# Tuning a nanobody against a clostridial ubiquitin-like domain

The starting design was a 126-residue nanobody (VHH) lying across the strands and nearby loops of a ubiquitin-like domain-containing protein from Clostridia.

Target: METIIVELFVPATSSTFDFQLPSTGRVCDIVNEIIRILEATQQNLQFDKELPVLCDLEHGRSLNPAAFIAQTGIHDGSRLMLI

Starting nanobody: EVQLVESGGGLVQAGDSLRLSCTASGRTISNDIIAWFRQAPGKEREFVSVIMVSSGRSDYADSVRGRFSISADSAKNTVYLQMNSLKPEDTAVYYCAVIKNIGSSGSGGVLDADHWGQGTQVTVSS

Predicted complex (target, then binder):
Amino acid sequence: METIIVELFVPATSSTFDFQLPSTGRVCDIVNEIIRILEATQQNLQFDKELPVLCDLEHGRSLNPAAFIAQTGIHDGSRLMLI
Amino acid sequence: EVQLVESGGGLVQAGDSLRLSCTASGRTISNDIIAWFRQAPGKEREFVSVIMVSSGRSDYADSVRGRFSISADSAKNTVYLQMNSLKPEDTAVYYCAVIKNIGSSGSGGVLDADHWGQGTQVTVSS
């Protein structure tokens, strides 16, 4: 499985993380995996029932959750935000 | 060239409220992500709150969650930070910034803010 490494700002933690994301699959599935990892590794972090939005900070836009990651222009070193 | 101007700070007592404004000029911010930060003397700048202006989605640092509220008025090109139940620990210079990736090299920081303003001082006495 090919992967990319991104910088992810998570305001709920006031922190930035380096994440290894798959280069394939849908944005929504990738967001769910990110949430699972953050909830498992960060004390007292719980996301609401509504899926957070993954944003591309370079272009100032949210990613479509139904899109495949390959269609988004996200690459190694992309700066993202989960809000 | 975008410029952000913070205003609304002042000296208040614990338990009081203040509303800060972050007004942009040079371009519209309706598609931007705007954040508030603060820096107390001798401390590092810390994240306070963020908003996606287009959708109104927002989030907060734990230290201010439930007390502060961020909002945007796209027509006025302005983001607000409503600060309620202020504590002496909230004393700081408050800054707003556009969150974006600047330059071709990509800095290693989470928030790239080449456009830090002078900020607005908030002082909360007990």

Numbering is sequential along each chain, not by an antibody scheme. Every structure and effect described here comes from prediction rather than measurement.

The nanobody's Ile33, Phe47, Val50 and Met52 covered a largely hydrophobic target patch including Phe9, Pro11, Cys55, Met81 and Ile83. In CDR2, Arg57 formed a salt bridge with target Glu50. CDR3 hydrogen-bonded to target Arg79 through Asn101 and Ser107, and met Phe9 through Val110 and Leu111.

Each round changed the parent sequence, meaning the best design up to that point.

## Round 1: Lys100 to Arg, Asn101 to Arg, Val110 to Glu

With these CDR3 changes in, predicted affinity was far lower, and the parent stayed. Asn101 had hydrogen-bonded to target Arg79, Val110 had rested on Phe9 and Thr16, and Lys100 had only grazed Leu57. The variant had no reliable pose, but placing arginine beside Arg79 and glutamate beside Phe9 may have been costly.

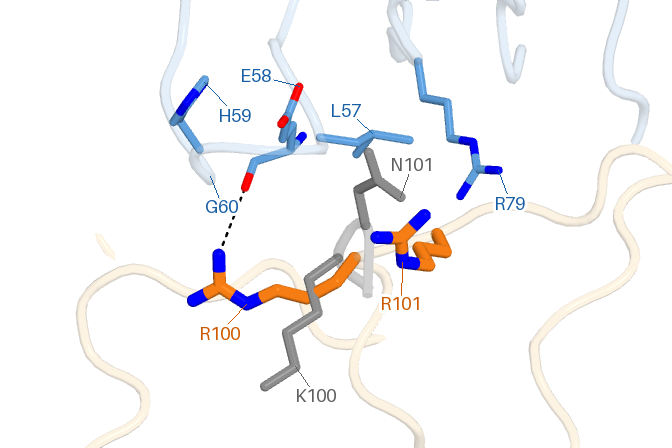
Asn101 to Arg and Lys100 to Arg near target Leu57, Glu58 and Arg79, with old side chains gray, new ones orange and target residues blue. Each close-up shows one of several predicted models, with close polar atoms joined by dashes; the text goes by what most predictions agree on, which may be fewer bonds.

## Round 2: Arg57 to Tyr, Gly106 to Ile

This pair made for a much worse predicted binder, with no dependable placement. Besides its salt bridge, Arg57 had lain against target Val53 and Ile83 and hydrogen-bonded to the Ile83 backbone. Tyrosine cannot supply that charge. Gly106 had no lasting contact, though isoleucine could have restricted CDR3.

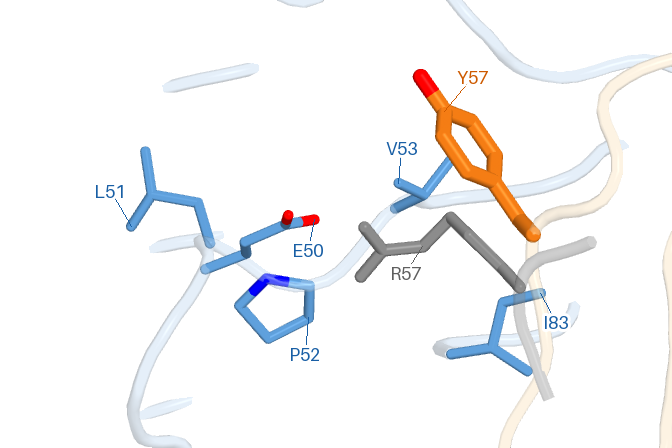
Arg57 to Tyr beside target Glu50, Val53 and Ile83.

## Round 3: Ser58 to Ala, Gly108 to Thr, Val110 to His

This variant was predicted to outperform the parent and replaced it. Position 58 in CDR2 still just brushed target Ile83. In CDR3, Thr108 lost glycine's faint contacts, and His110 gave up valine's hold on target Phe9 and Thr16.

The gains appeared at the nanobody's Ile102, which now met target Phe9 and Leu57 and hydrogen-bonded to Arg79 through its backbone. That rearrangement probably outweighed the contacts lost by nanobody Asp59 with target Ala12 and by Asn101 with target Glu58.

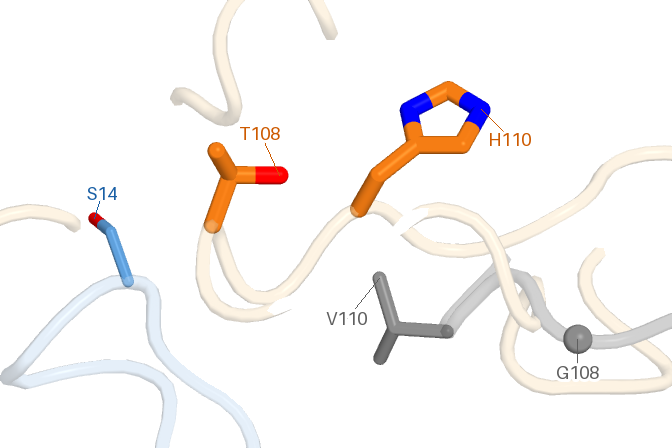
Val110 to His and Gly108 to Thr near target Ser14, with the old binder laid onto the new pose.

## Round 4: Gly103 to Lys, Gly109 to Tyr, Leu111 to Ile

For this CDR3 trio, computed binding was far lower, and no credible complex emerged. Gly103 had skimmed target Glu7 and Arg79, Gly109 had no steady partner, and Leu111 had leaned on Phe9. Replacing both glycines may have blocked the loop's shape, while isoleucine's earlier branch could have altered the fit against Phe9.

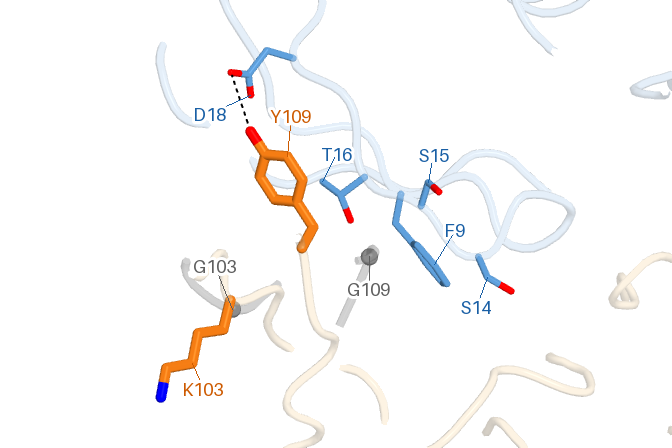
Gly109 to Tyr and Gly103 to Lys with target Phe9, Ser14, Thr16 and Asp18.

## Round 5: Asp59 to Glu, Gly103 to Asp, Thr108 to Asn

Following these changes, predicted binding was sharply reduced, leaving the pose uncertain. Asp59 in CDR2 had sat against target Pro11, where glutamate might be too long. Aspartate at 103 would have brought negative charge near target Glu7. Thr108 had held no stable contact.

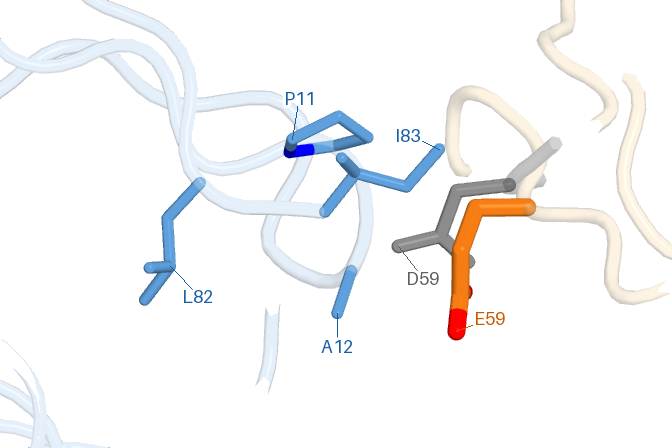
Asp59 to Glu beside target Pro11, Ala12 and Ile83.

## Round 6: Ile33 to Ala, Asn101 to Val

Once both were in, expected affinity fell steeply, and the nanobody could not be placed reliably. Ile33 in CDR1 had covered target Cys55, Gly60 and Met81, so alanine probably left a gap. Valine also could not keep Asn101's side-chain hydrogen bonding to target Arg79.

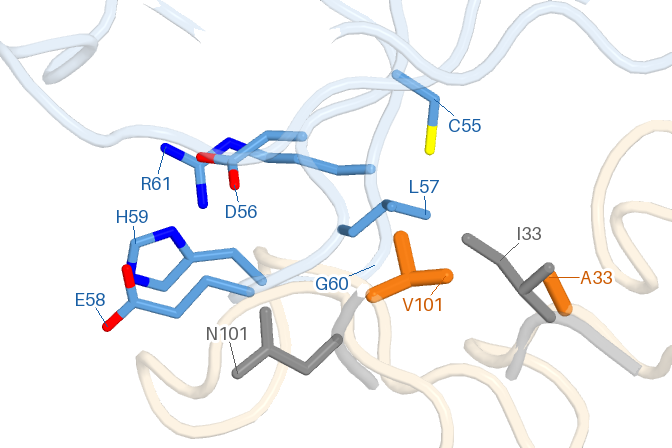
Ile33 to Ala and Asn101 to Val near target Cys55, Leu57 and Gly60, with the variant laid onto the earlier pose.

## Round 7: Asn101 to Ile, Gly109 to Arg

These CDR3 changes gave a far worse modelled binder with no trustworthy pose. Branched, nonpolar isoleucine replaced the asparagine beside target Arg79, and a long charged chain replaced a glycine with no steady contact. Either might have disturbed the loop.

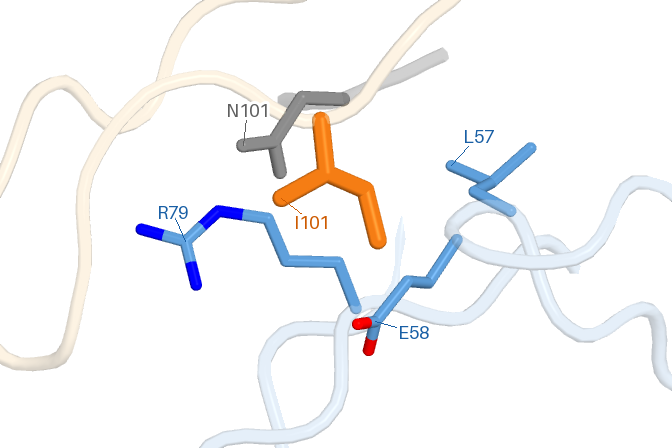
Asn101 to Ile beside target Leu57, Glu58 and Arg79.

## Round 8: Arg57 to Leu, Ser107 to Pro

The parent remained much the better predicted binder, and the variant's placement was unresolved. Leucine might suit target Val53 and Ile83, but its side chain cannot hydrogen-bond to the Ile83 backbone. Ser107 no longer had a steady contact, though proline could have constrained CDR3.

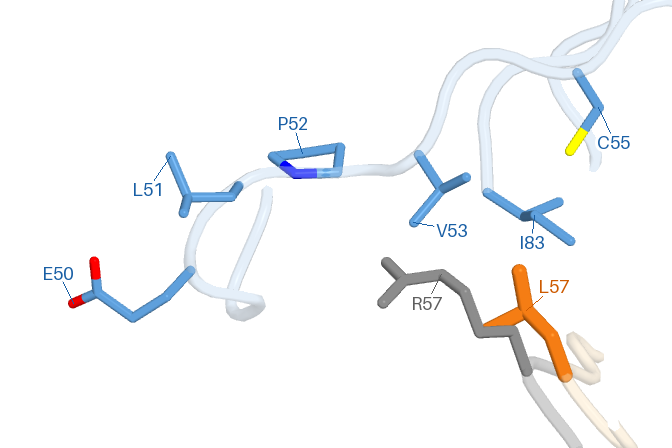
Arg57 to Leu among target Glu50, Val53 and Ile83.

## Round 9: Arg57 to Pro, Ile102 to Leu, Ser107 to Asn

For this set, predicted binding was lower. Pro57 kept the contacts with target Val53 and Ile83 but lost the hydrogen bond. Leu102 stayed against target Phe9, Leu57 and Arg79, traded Thr16 for Glu7, and lost the backbone bond to Arg79. Position 107 remained unengaged, and nanobody Ile33 left target Cys55. Nonpolar contact apparently did not make up for the missing bonds.

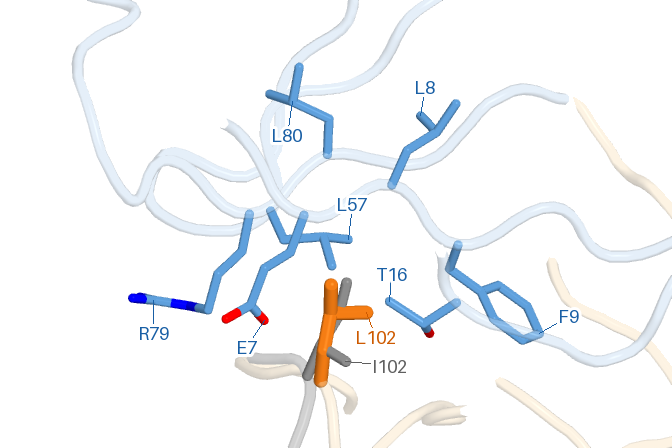
Ile102 to Leu among target Glu7, Phe9, Thr16, Leu57 and Arg79.

## Round 10: Arg57 to Val, Asn101 to Trp, Leu111 to His

Following these changes, modelled binding was greatly reduced, with no convincing pose. All three altered contacting residues. Valine lacked arginine's reach and polar tip, tryptophan added considerable bulk near target Arg79, and histidine offered Phe9 a more polar partner.

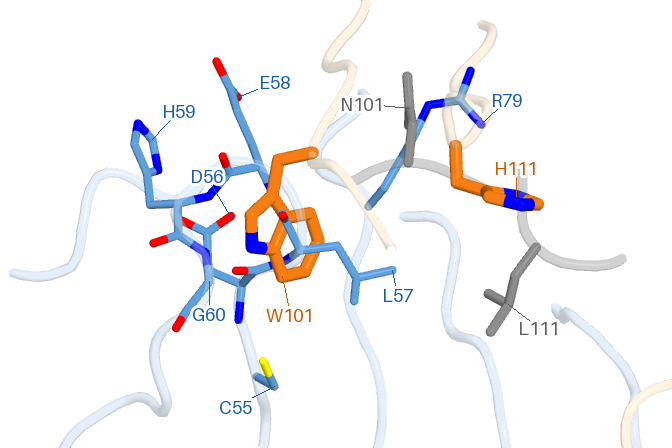
Asn101 to Trp and Leu111 to His with target Leu57, Glu58 and Arg79, the variant laid onto the earlier pose.

## Round 11: Lys100 to Arg, Asn101 to Gly

With this CDR3 pair in, predicted affinity was higher, and the variant became the parent. Arg100 grazed target Leu57 and Glu58 just as lysine had. Gly101 gave up the contact and hydrogen bond with Arg79 and only brushed Leu57.

That bond was therefore dispensable. The contacts do not explain the gain, but glycine may have let the backbone settle more comfortably beside Ile102.

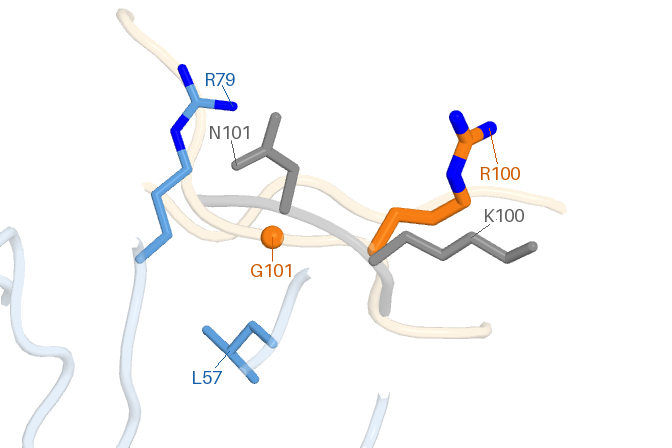
Lys100 to Arg and Asn101 to Gly near target Leu57 and Arg79.

## Round 12: Gly101 to Asp, Gly109 to Asp

The two aspartates made for a worse predicted binder. The glycines had lightly touched the target, 101 at Leu57 and 109 along Ser14 to Thr16, and neither replacement found a steady partner.

Nanobody Ile102 lost target Glu7 and Thr16, and Met52 lost Arg61. New contacts from Ile99 to target Phe9 and from the Ser105 backbone to Thr16 evidently did not compensate.

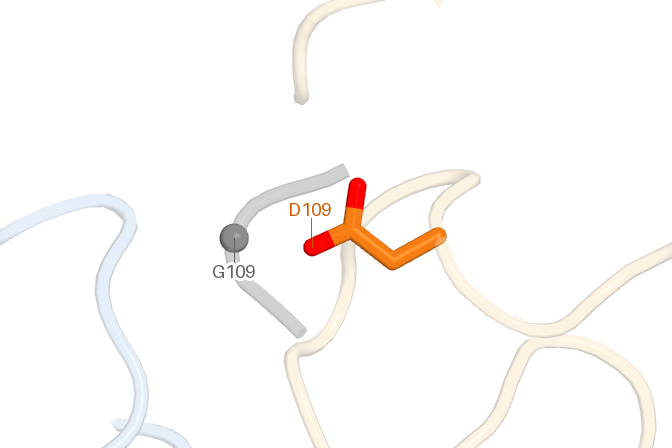
Gly109 to Asp, with the old binder laid onto the new pose and no target residue close enough to draw.

## Round 13: Ala58 to Ser, Arg100 to Met, His110 to Gly

This variant was predicted to beat the parent and was carried forward. The changed positions stayed peripheral, with Ser58 near target Ile83, Met100 near Leu57 and Gly110 near Thr16. However, neighbouring Gly109 gained a backbone-to-backbone hydrogen bond with target Thr16. Glycine at 110 plausibly let the loop approach that strand, although no variant tested it alone.

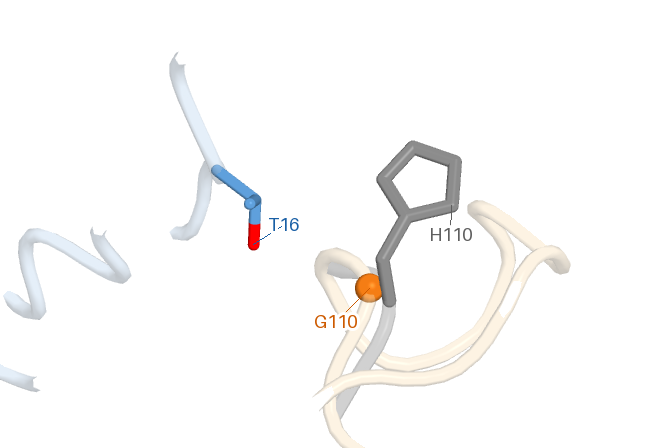
His110 to Gly beside target Thr16.

## Round 14: Arg57 to Lys, Gly109 to Lys, Leu111 to Asp

For these changes, computed binding was far lower and the pose unreliable. Arg57 had been bonding to both target Glu50 and the Ile83 backbone, and lysine keeps the charge without arginine's broad hydrogen-bonding head. Lys109 may have disrupted the backbone pairing with Thr16, while aspartate is a poor partner for Phe9.

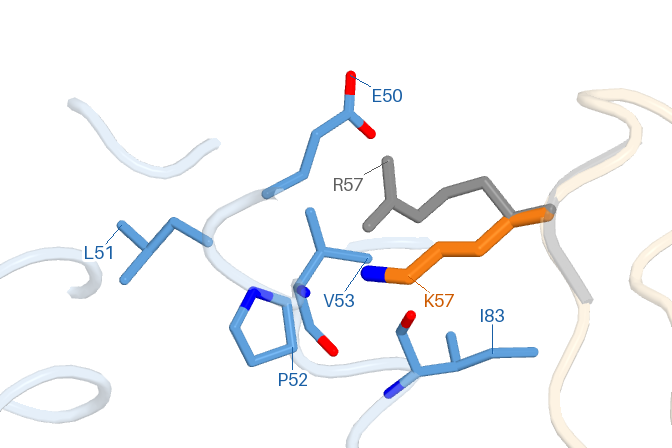
Arg57 to Lys near target Glu50, Val53 and Ile83, with the variant laid onto the earlier pose.

## Round 15: Asn31 to Gln, Gly110 to Phe, Leu111 to Phe

Following this set, predicted binding was strongly reduced. The pose shifted, with Phe110 meeting target Phe9 and Leu57 while Phe111 lost leucine's contact with Phe9. Position 31 in CDR1 still skimmed target Gly60.

Despite some new contacts elsewhere, nanobody Ile102 lost target Glu7 and Leu8. The ring at 110 may have competed for the surface Ile102 used.

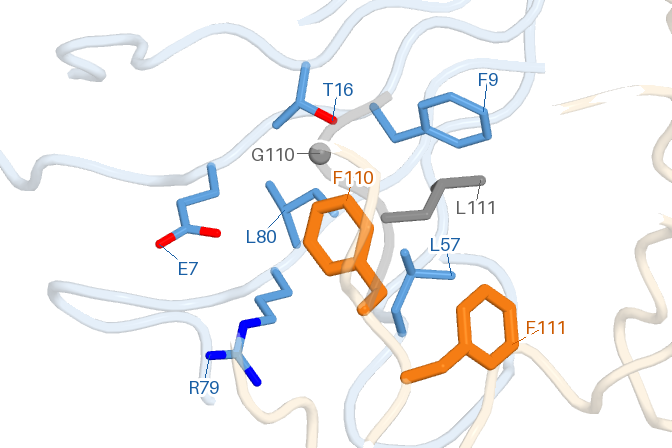
Gly110 to Phe and Leu111 to Phe near target Phe9, Thr16 and Leu57, with the old binder laid onto the new pose.

## Round 16: Ser58 to Thr, Thr108 to Arg

Once these were in, expected affinity was far lower. Position 58 still only brushed target Ile83, and 108 had no steady contact before or after. Yet nanobody Gly109 lost its hydrogen bonds to target Thr16, suggesting that a residue can matter through loop shape without touching the target.

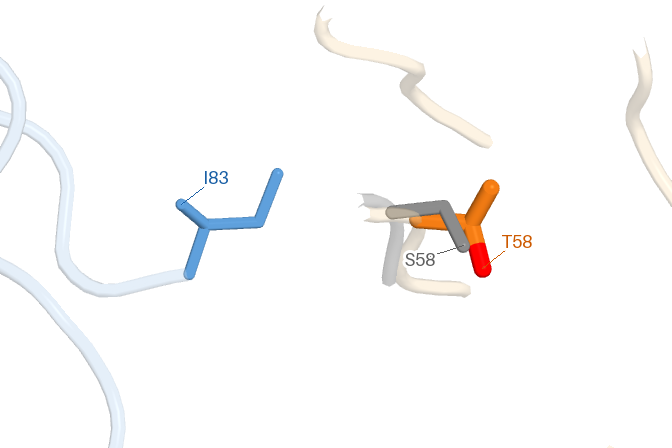
Ser58 to Thr beside target Ile83.

## Round 17: Asn31 to Lys, Ile102 to Val, Leu111 to Glu

This combination gave a much worse predicted binder. The pose moved, and none of the new residues held a stable contact. Gone were Asn31's light touch on target Gly60, Leu111's contact with Phe9, and Ile102's whole network, including its bond to Arg79.

Nanobody Val50 also left target Met81, although Asp59 regained Ala12. Shortening one hydrophobic anchor while charging another probably unseated CDR3.

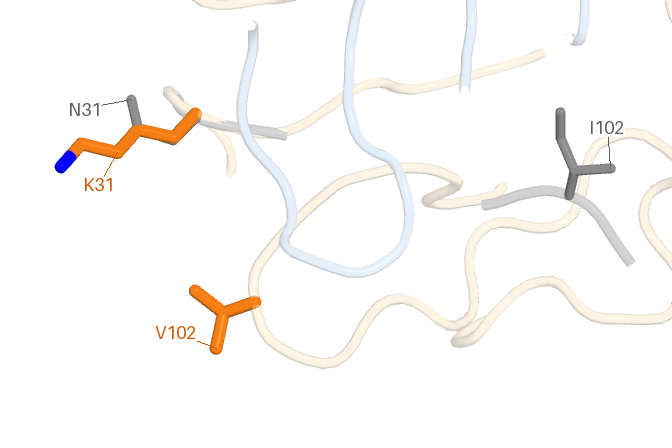
Ile102 to Val and Asn31 to Lys, with the old binder laid onto the new pose and no target residue close enough to draw.

## Round 18: Arg57 to Leu, Ser58 to Tyr, Leu111 to Arg

The parent was predicted to be by far the better binder, and the variant had no dependable pose. Leucine could not form the salt bridge to target Glu50, tyrosine added bulk near Ile83, and arginine put charge where leucine had met Phe9.

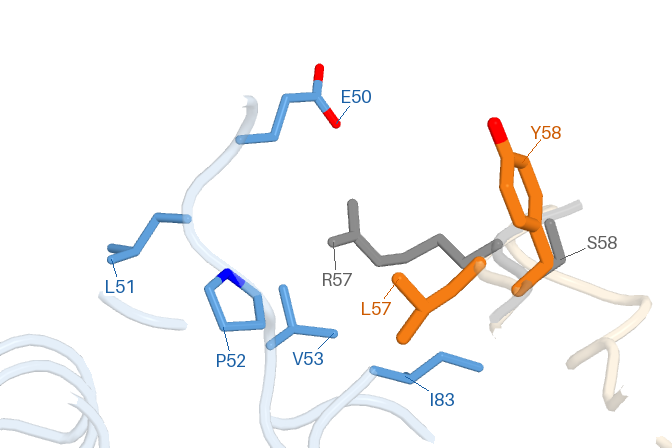
Arg57 to Leu and Ser58 to Tyr near target Glu50, Val53 and Ile83, with the variant laid onto the earlier pose.

## The best design and what the target wants

The round 13 design came out best, with a confidently modelled interface and far better predicted binding than the start. Its net changes, all in CDR3, were Lys100 to Met, Asn101 to Gly, Gly108 to Thr and Val110 to Gly.

Final nanobody: EVQLVESGGGLVQAGDSLRLSCTASGRTISNDIIAWFRQAPGKEREFVSVIMVSSGRSDYADSVRGRFSISADSAKNTVYLQMNSLKPEDTAVYYCAVIMGIGSSGSTGGLDADHWGQGTQVTVSS

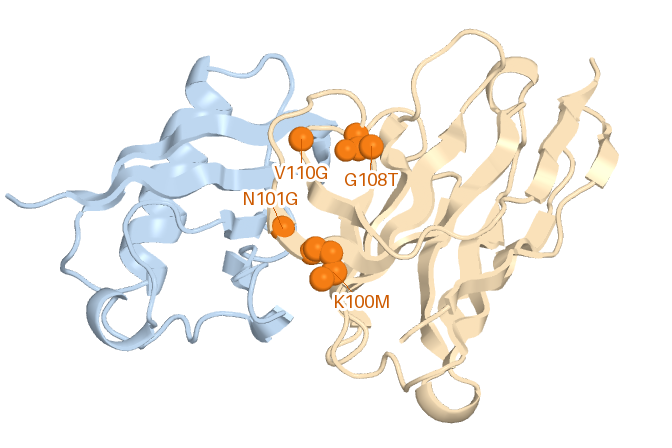
The final complex, with the target pale blue, the binder pale orange and side chains that differ from the start as orange spheres.

The predictions favor a hydrophobic surface of nanobody Ile33, Phe47, Val50 and Met52 over target Phe9, Pro11, Cys55, Met81 and Ile83, with Asp59 beside Pro11. They favor arginine at 57, whose stem can lie along target Val53 and Ile83 while its tip reaches Glu50 and the Ile83 backbone.

In CDR3, they favor isoleucine at 102, nestled among target Glu7, Leu8, Thr16 and Leu57 with its backbone bonded to Arg79, and leucine at 111 against Phe9. Glycines at 101, 109 and 110, with threonine at 108, appear to suit a loop that pairs with target Thr16.

They disfavor replacing Arg57 or Leu111, trimming Ile33 or Ile102, and adding bulk or charge at 101 or 109. Because every round combined changes, these remain inferences, strongest at 57, 101, 109 and 111, where several different replacements were tried.